The target is a DUF4254 domain-containing protein from Nocardia, and the sequence used here may be just one domain of it.

Target sequence: MYAPQRDGVDRPSAGTAVAHRPDRRTSADRRWSDGPAPLLPDWHELLAAFLGHIGDQPGDHPVTRWARALAELHLERRDDPPHTAEIDRRRGELVARIDGWVATHTVSRPSAGSLGAAVDAMAAAQVRAAHLLRSVESVSDERVHSAWFLLASLADGWTDLVQQRTGVRWSRPAHDG

The site is largely helical, with flanking loops. It combines hydrophobic side chains, including Trp43, Leu47, Leu51, Leu133 and Trp148, with charged ones such as Asp60, Arg134 and Asp156. The starting design, a 63-residue minibinder, meets it mainly through its first two helices.

Starting design: MKRYIEYLKEILREMKEAIDKNPEALSSYFKFIEKLIEDEDFVEIVEKDESLRELVEKVRKNR

Predicted structure:
């Protein structure tokens, strides 16, 4: 897990040697990634952060911490409509921090979309889905099905984006014996 | 132990409670539960809870 250094600067520390790895189970992680731990949290870790259970420690992965913050902003957005514009500005800043961290710490970068935007979308979907779960009386309501289906679909999308962004290490070894 | 696995188990408990009240709710949560239980480490912990084991088995049976 990683901690921010100071104002406006997020820099990884040497915290990648810790036992945070089992949470990041992807198919790419299981093939030839016996080397360094995956650089990005998997969707299970992100989900726990969205729920407020992790991502509040300085040693947590920066993306996991920013994911938690994004989910908190989506909760505030539901509860504080007059401040929606300021909340959305803060979400944009977190999305940019995630994208900046990814650009700095991954060895390959596809031209496809923003990983920060993917985390933001997952956070929004989780907040809505959890709200419906806790307030549900309408089991046949299409909103309930759609919310949880979307979250599952976004988790698949995250897994694909991570593999795509780190594919040099996970997709096709050119010289592996 | 992975501390976040215990937290994700709480989501399944909430879903199990909703399903117990309205069995049709399973169809609403099915894809998410199916995806969550792809993680074998998660399933190992969840299946120690008898009521959650039943839910996991039902989802796997209907894949």
């Amino acid at each position: 897990m990683y901690a921010p250094q100071r104002d406006g600067v997020d820099r990884p520390s040497a915290g990648t040697a810790v036992a945070h790895r089992p949470d990041r189970r992807t198919s790419a992680d299981r093939r030839w990634s016996d080397g360094p731990a995956p650089l990005l949290p998997d969707w299970h870790e992100l989900l726990a952060a969205f729920l407020g259970h992790i991502g509040d420690q300085p040693g947590d992965h920066p993306v996991t911490r920013w994911a938690r913050a994004l989910a908190e902003l989506h909760l505030e957005r539901r509860d504080d409509p007059p401040h929606t514009a300021e909340i959305d500005r803060r979400r944009g800043e977190l999305v940019a921090r995630i994208d900046g961290w990814v650009a700095t710490h991954t060895v390959s970068r596809p031209s496809a979309g923003s990983l920060g935007a993917a985390v933001d979308a997952m956070a929004a979907a989780q907040v809505r889905a959890a709200h419906l779960l806790r307030s549900v009386e309408s089991v046949s309501d299409e909103r309930v099905h759609s919310a949880w289906f979307l979250l599952a679909s976004l988790a698949d999308g995250w897994t694909d984006l991570v593999q795509q962004r780190t594919g040099v290490r996970w997709s096709r070894p050119a010289h592996d014996g | 132990m992975k501390r976040y696995i215990e937290y994700l188990k709480e989501i399944l408990r909430e879903m199990k409670e909703a399903i117990d009240k309205n069995p049709e709710a399973l169809s609403s949560y099915f894809k998410f539960i199916e995806k969550l239980i792809e993680d074998e480490d998660f399933v190992e912990i969840v299946e120690k809870d008898e009521s959650l084991r039943e839910l996991v088995e039902k989802v796997r049976k209907n894949r």

Every structure and every change in binding described here is computed rather than measured. Each variant edits the binder in the best design so far and is compared with that design.

Problem: Does Tyr4→Phe compromise predicted binding relative to the starting design?

Solution: Yes, severely, so it is dropped. Tyr4, in the binder's first helix, rests against the target's His44. Phe keeps that contact and adds Ala48, but the binder moves and its Arg3 loses both the target's Ile54 and a salt bridge to Asp60. The side chains differ only by a hydroxyl, which suggests that this polar tip helps seat the helix.

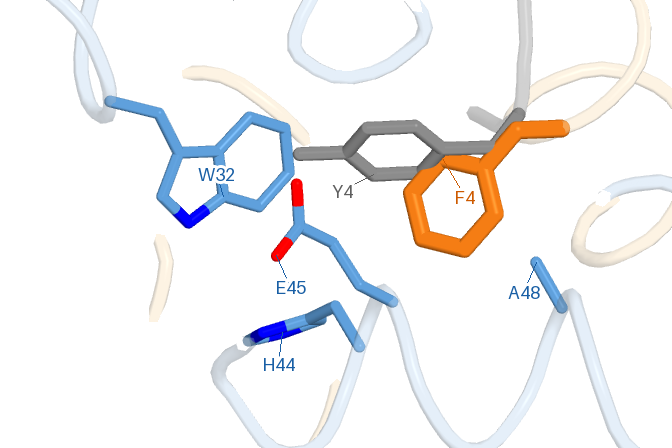
Tyr4→Phe near the target's His44, Glu45 and Ala48, with the old binder laid onto the new pose, the old side chain gray, the new one orange and target residues blue. Each close-up shows one of several predicted models, with close polar atoms joined by dashes; the text follows the consensus of the predictions, so the two can differ.

Problem: Indicate whether Tyr4→Met raises, lowers or preserves predicted binding.

Solution: It lowers it sharply, and Tyr4 stays. The variant cannot be placed reliably on the target, so there are no new contacts to interpret. Flexible Met has neither ring nor hydroxyl, and may be a poor substitute beside the target's His44.

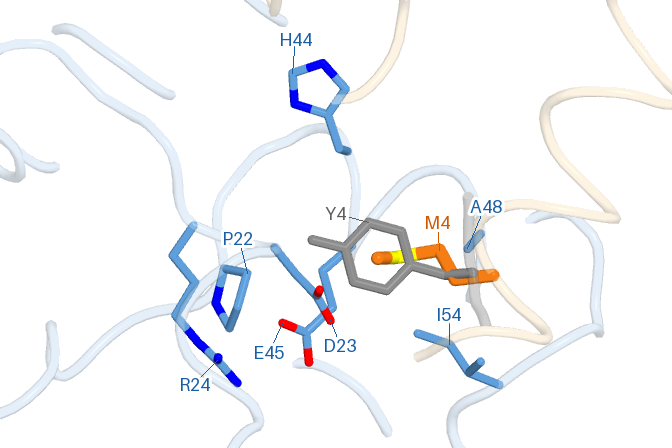
Tyr4→Met, laid onto the earlier design's pose, near the target's His44, Glu45, Ala48 and Ile54.

Problem: Give me a call on Ser28→Asn: keep, cut or indifferent?

Solution: Keep; predicted binding improves greatly, making this the best design so far. Ser28, in the binder's second helix, touches the target's Val144 and His145. Asn retains both, and its longer amide side chain hydrogen-bonds to the backbone of Val139 in a target loop. That bond may help, but the binder also repositions, giving up Arg3's contacts with the target's Ile54 and Asp60, so the gain cannot be pinned on one bond.

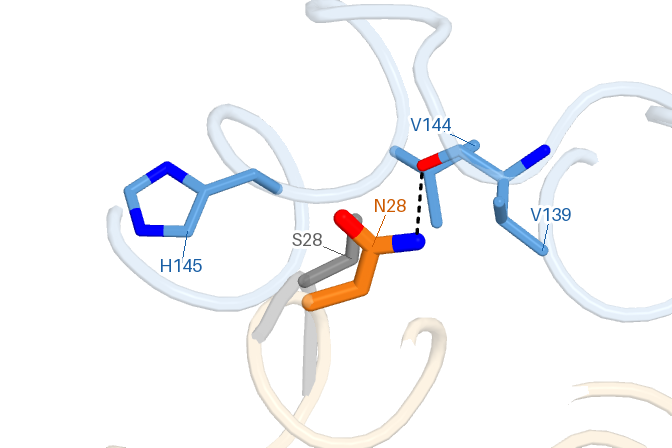
Ser28→Asn beside the target's Val139, Val144 and His145.

Problem: Does Arg53→Lys weaken predicted binding?

Solution: No, it roughly matches the best design so far and is not adopted. This position in the binder's fourth helix stays positively charged and has no consistent contact with the target either way. Elsewhere, the binder's Arg3 regains its salt bridge to Asp60 while its Ala25 leaves Val139, with little net effect.

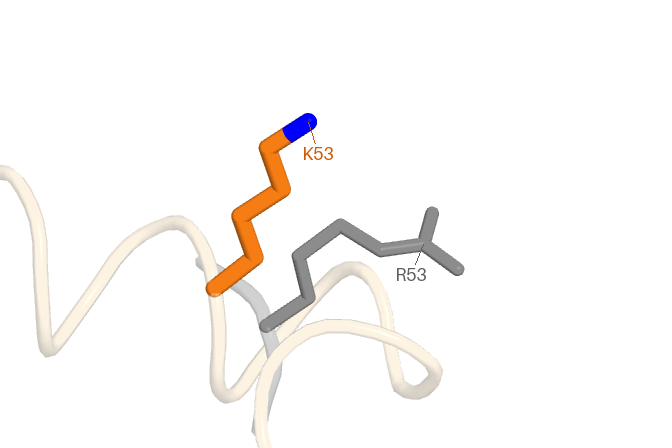
Arg53→Lys, with no target residue close enough to be drawn.

Problem: Is Glu34→Ile expected to raise, lower or preserve binding?

Solution: To preserve it, and Glu34 stays. Although in the binder's second helix, neither side chain reliably reaches the target, so the added hydrophobic surface has no partner there. The binder moves and Arg3 recovers the target's Ile54 and Asp60, again without a clear benefit.

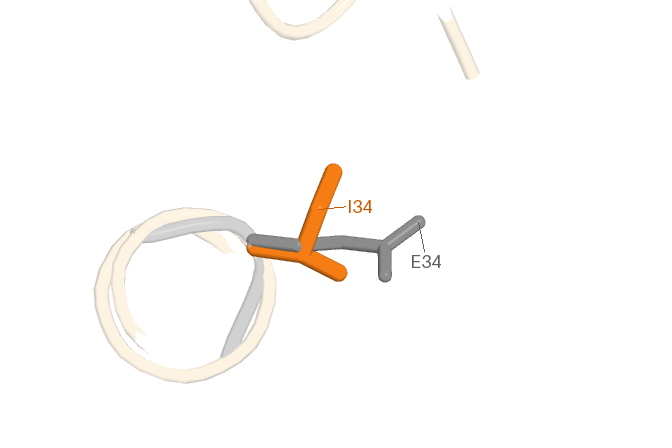
Glu34→Ile, with the old binder laid onto the new pose and no target residue near enough to show.

Problem: What is the call on Tyr29→Trp: keep, cut or indifferent?

Solution: Cut; predicted binding is far worse. In the binder's second helix, both side chains lie against the target's Leu133, Val144 and Trp148, though the neighboring Asn28 loses the target's His145. These contacts hardly explain so large a drop. Possibly the bulkier indole fits less well in a space that suits Tyr.

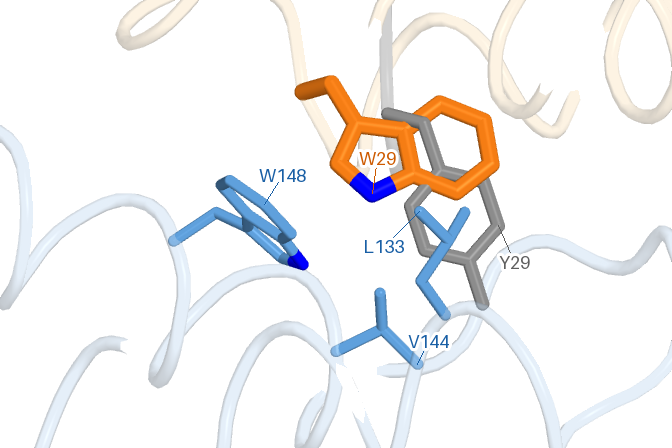
Tyr29→Trp among the target's Leu133, Val144 and Trp148.

Problem: Does Asn22→Asp compromise predicted binding?

Solution: No, it comes out about level, and Asn22 is retained. This binder loop residue touches the target's Val139 in either form. The side chains are similar in shape, and Val offers no charge to attract or repel Asp, which may explain the tolerance.

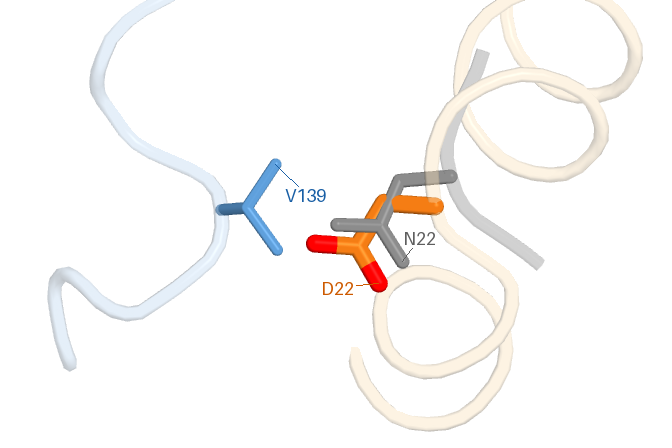
Asn22→Asp next to the target's Val139.

Problem: Indicate whether Tyr4→Ile + Phe32→Leu raises, lowers or preserves predicted binding.

Solution: It lowers it greatly, and both edits are discarded. The binder's Tyr4 was touching the target's His44 and Glu45, while Phe32, in the second helix, was nestled among Trp43, Leu47, Trp148, Leu151 and Ala152. With both rings gone, no dependable binding arrangement emerges. Leu may underfill that hydrophobic patch, but other Tyr4 edits are damaging alone, so Phe32's share is unknown.

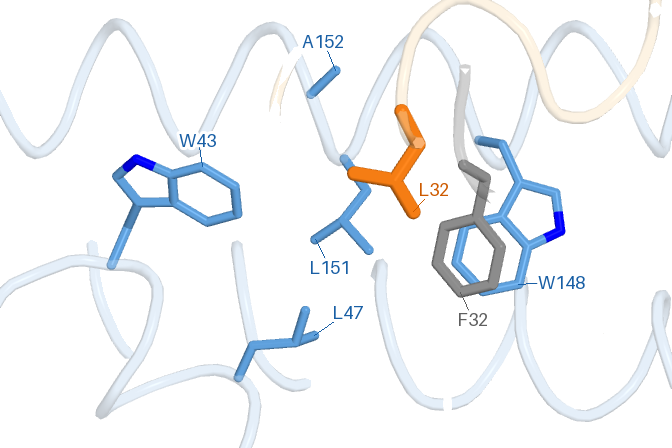
Phe32→Leu among the target's Trp43, Leu47, Trp148, Leu151 and Ala152.

Problem: Give me a call on Glu14→Arg + Glu24→Asp: keep, cut or indifferent?

Solution: Cut; modelled binding worsens sharply. Glu14, in the binder's first helix, touches the target's Leu133 and forms a salt bridge with Arg134. Arg keeps Leu133 but loses the bridge and brings like charges together. In the second helix, Glu24 only grazes the target's Val139, and the shorter Asp has no lasting contact. The binder also moves, and its Lys35 leaves Ala152. Charge reversal is the likelier cause, though neither edit is tested alone.

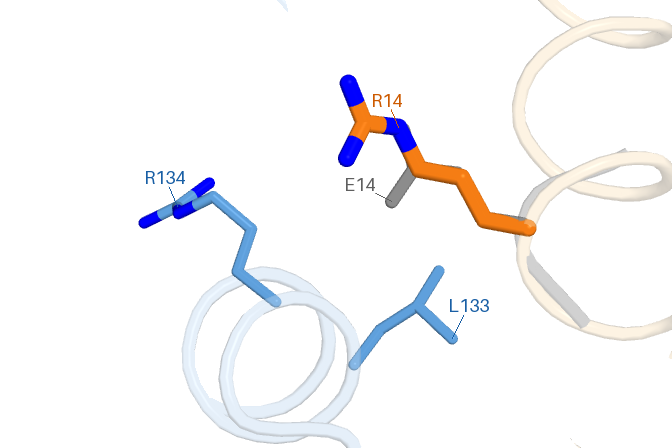
Glu14→Arg near the target's Leu133 and Arg134, with the old binder laid onto the new pose.

Problem: Does Met15→Ile + Lys58→Ile compromise predicted binding?

Solution: No, it is an improvement, and both edits enter the best design so far. In the binder's first helix, Ile15 touches the target's Leu133 and Trp148 as Met did, while Leu133 trades contact with the binder's Glu14 for Ile11. Position 58, in the fourth helix, stays off the interface. The more rigid Ile15 may tighten the hydrophobic packing, but an indirect effect of Ile58 cannot be excluded.

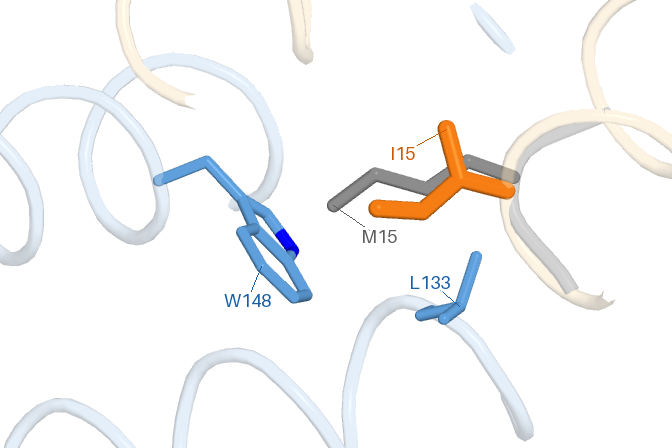
Met15→Ile against the target's Leu133 and Trp148.

Problem: Is Ala25→Val + Tyr29→Leu expected to raise, lower or preserve binding?

Solution: To lower it greatly, so neither edit is kept. Both are in the binder's second helix. Val25 touches the target's Val139 as Ala did, and Leu29 keeps Leu133 and Trp148 but misses Val144. As the binder repositions, its Ile11 loses Leu133 and its Ile15 loses Leu133 and Trp148, although its Leu36 gains a backbone hydrogen bond to His44. Tyr29's shape may support the surrounding cluster, but the extra bulk of Val25 could also be responsible.

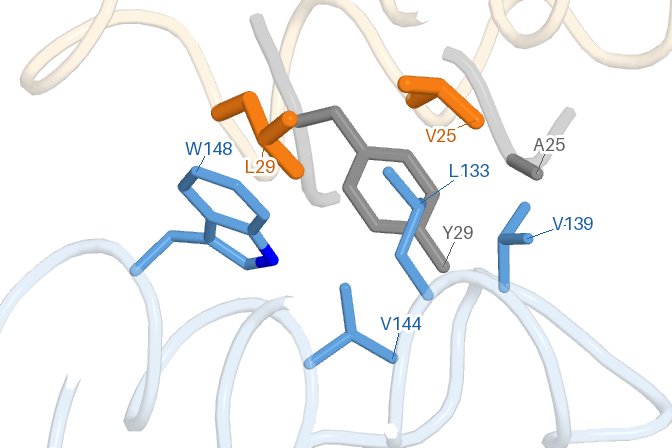
Ala25→Val + Tyr29→Leu beside the target's Leu133, Val139, Val144 and Trp148.

Problem: What is the call on Ile11→Tyr: keep, cut or indifferent?

Solution: Keep; predicted binding improves, giving a new best design so far. Ile11, in the binder's first helix, touches the target's Leu51, Leu133 and Trp148. Tyr exchanges Leu133 for Leu47 and adds a hydrogen bond to Gln126. A large ring with a polar tip seems to suit this hydrophobic patch and its polar edge. The binder also resettles: Arg3 regains the target's Ile54 and Asp60, Glu14 regains Leu133, and Tyr4 loses a hydrogen bond it had formed with Asp42.

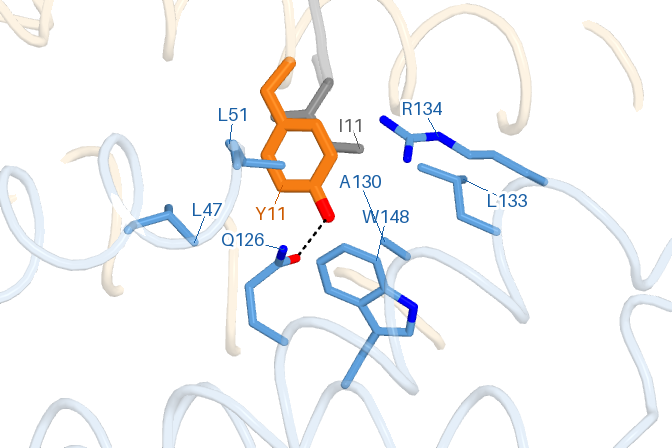
Ile11→Tyr among the target's Leu47, Leu51, Gln126, Leu133 and Trp148.

Problem: Does Asn28→Ser compromise predicted binding?

Solution: No, it about matches the best design so far, which keeps Asn28. Ser retains the target's Val144 and His145 but gives up the hydrogen bond to Val139's backbone, while the binder's Tyr11 picks up Leu133. Since the opposite edit brought a large predicted gain earlier, Asn's value appears to depend on context. The edits adopted since may make its bond dispensable.

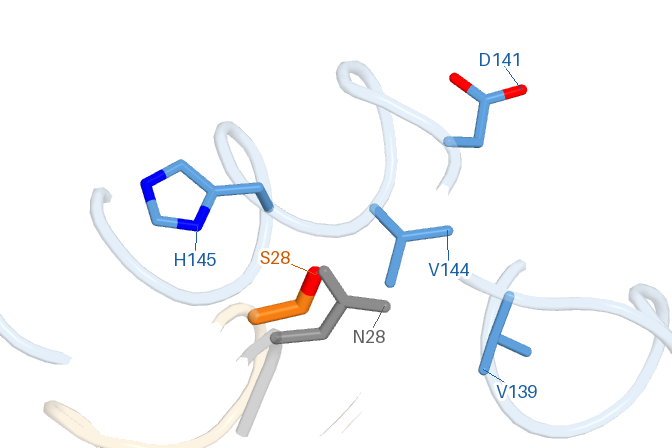
Asn28→Ser near the target's Val139, Val144 and His145.

Problem: Indicate whether Tyr11→Ser raises, lowers or preserves predicted binding.

Solution: It lowers it, and Tyr11 stays. Ser merely brushes the target's Leu51 and loses Leu47, Trp148 and the hydrogen bond to Gln126. The binder's Ile15 also leaves Leu133, though its Tyr4 gains Ala48 and Ile54. A hydroxyl alone seems insufficient without a ring to fill the space and carry it to Gln126.

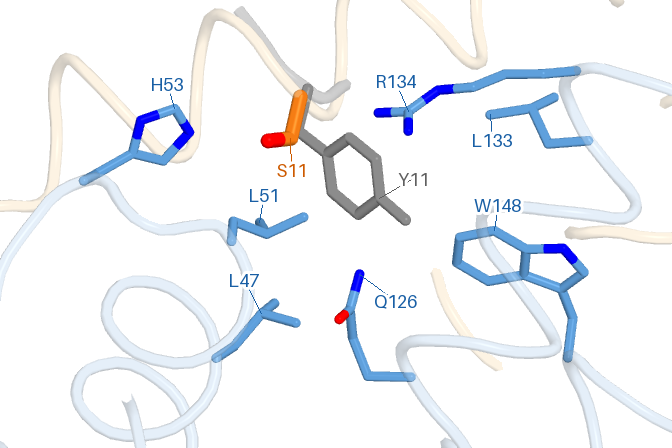
Tyr11→Ser near the target's Leu47, Leu51, Gln126 and Trp148.

Problem: Give me a call on Leu8→Val: keep, cut or indifferent?

Solution: Indifferent; predicted binding is essentially flat, and Leu8 remains. In the binder's first helix, Leu8 touches the target's His44, Leu47 and Ala48. The smaller Val reaches only Leu47, while the binder's Leu36 gains packing against His44. A modest aliphatic side chain appears to be enough here.

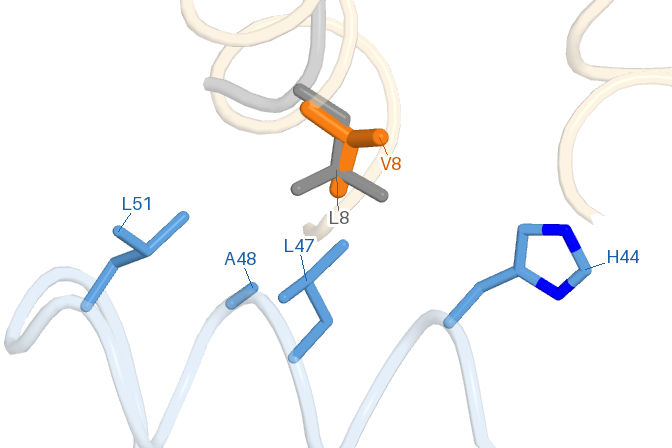
Leu8→Val beside the target's His44, Leu47 and Ala48.

Problem: Does Leu8→Phe compromise predicted binding?

Solution: Yes, severely, and it is dropped. Phe keeps the target's His44 and Leu47 and trades Ala48 for Leu51. Meanwhile, the binder's Tyr11 loses Leu47, Arg3 loses Ile54, and Glu14 no longer lies snugly against Arg134. Given that Val is tolerated, the ring probably crowds Tyr11 and disturbs the seating of the first helix.

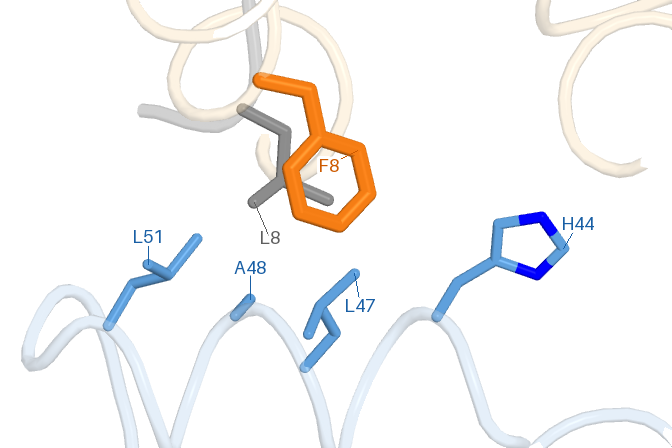
Leu8→Phe beside the target's His44, Leu47, Ala48 and Leu51.

The best design overall carries Ile11→Tyr + Met15→Ile + Ser28→Asn + Lys58→Ile. It is predicted to bind far better than the starting design, with a confidently modelled interface.

Final design: MKRYIEYLKEYLREIKEAIDKNPEALSNYFKFIEKLIEDEDFVEIVEKDESLRELVEIVRKNR

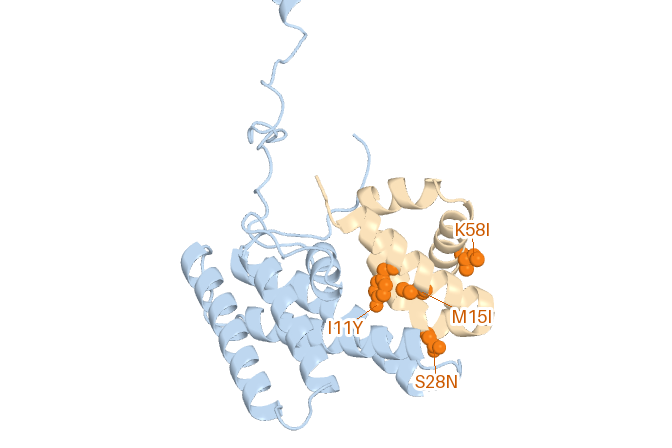
The whole final complex, with the target pale blue, the binder pale orange and the side chains that differ from the start as orange spheres.

For this target, the predictions favor two helices presenting well-fitted hydrophobic side chains. On the binder's first helix, they favor Tyr4 beside the target's His44, a modest aliphatic residue at position 8 against Leu47, and Tyr11 spanning Leu47, Leu51 and Trp148 to reach Gln126. Ile15 sits well against Leu133 and Trp148, though its benefit is not separated from that of Ile58. On the second helix, they favor Tyr29 against Leu133 and Trp148, and a small polar residue at position 28, where Asn helps in one setting and Ser suffices in another.

Paired edits also argue, less directly, for keeping the binder's Phe32 in the patch around Trp43 and Leu151, and its acidic Glu14 opposite Arg134. The binder's Tyr7 against His53 and Ile54, and its Lys35 salt bridge to Asp156, are present at both start and finish but untested. The edits at binder positions 22, 34 and 53 make little predicted difference.

The predictions disfavor replacing Tyr4, putting a ring at position 8, shrinking position 11 to Ser or enlarging Tyr29 to Trp. They also caution against Leu at position 29 and a positive charge facing the target's Arg134, each seen only alongside another edit.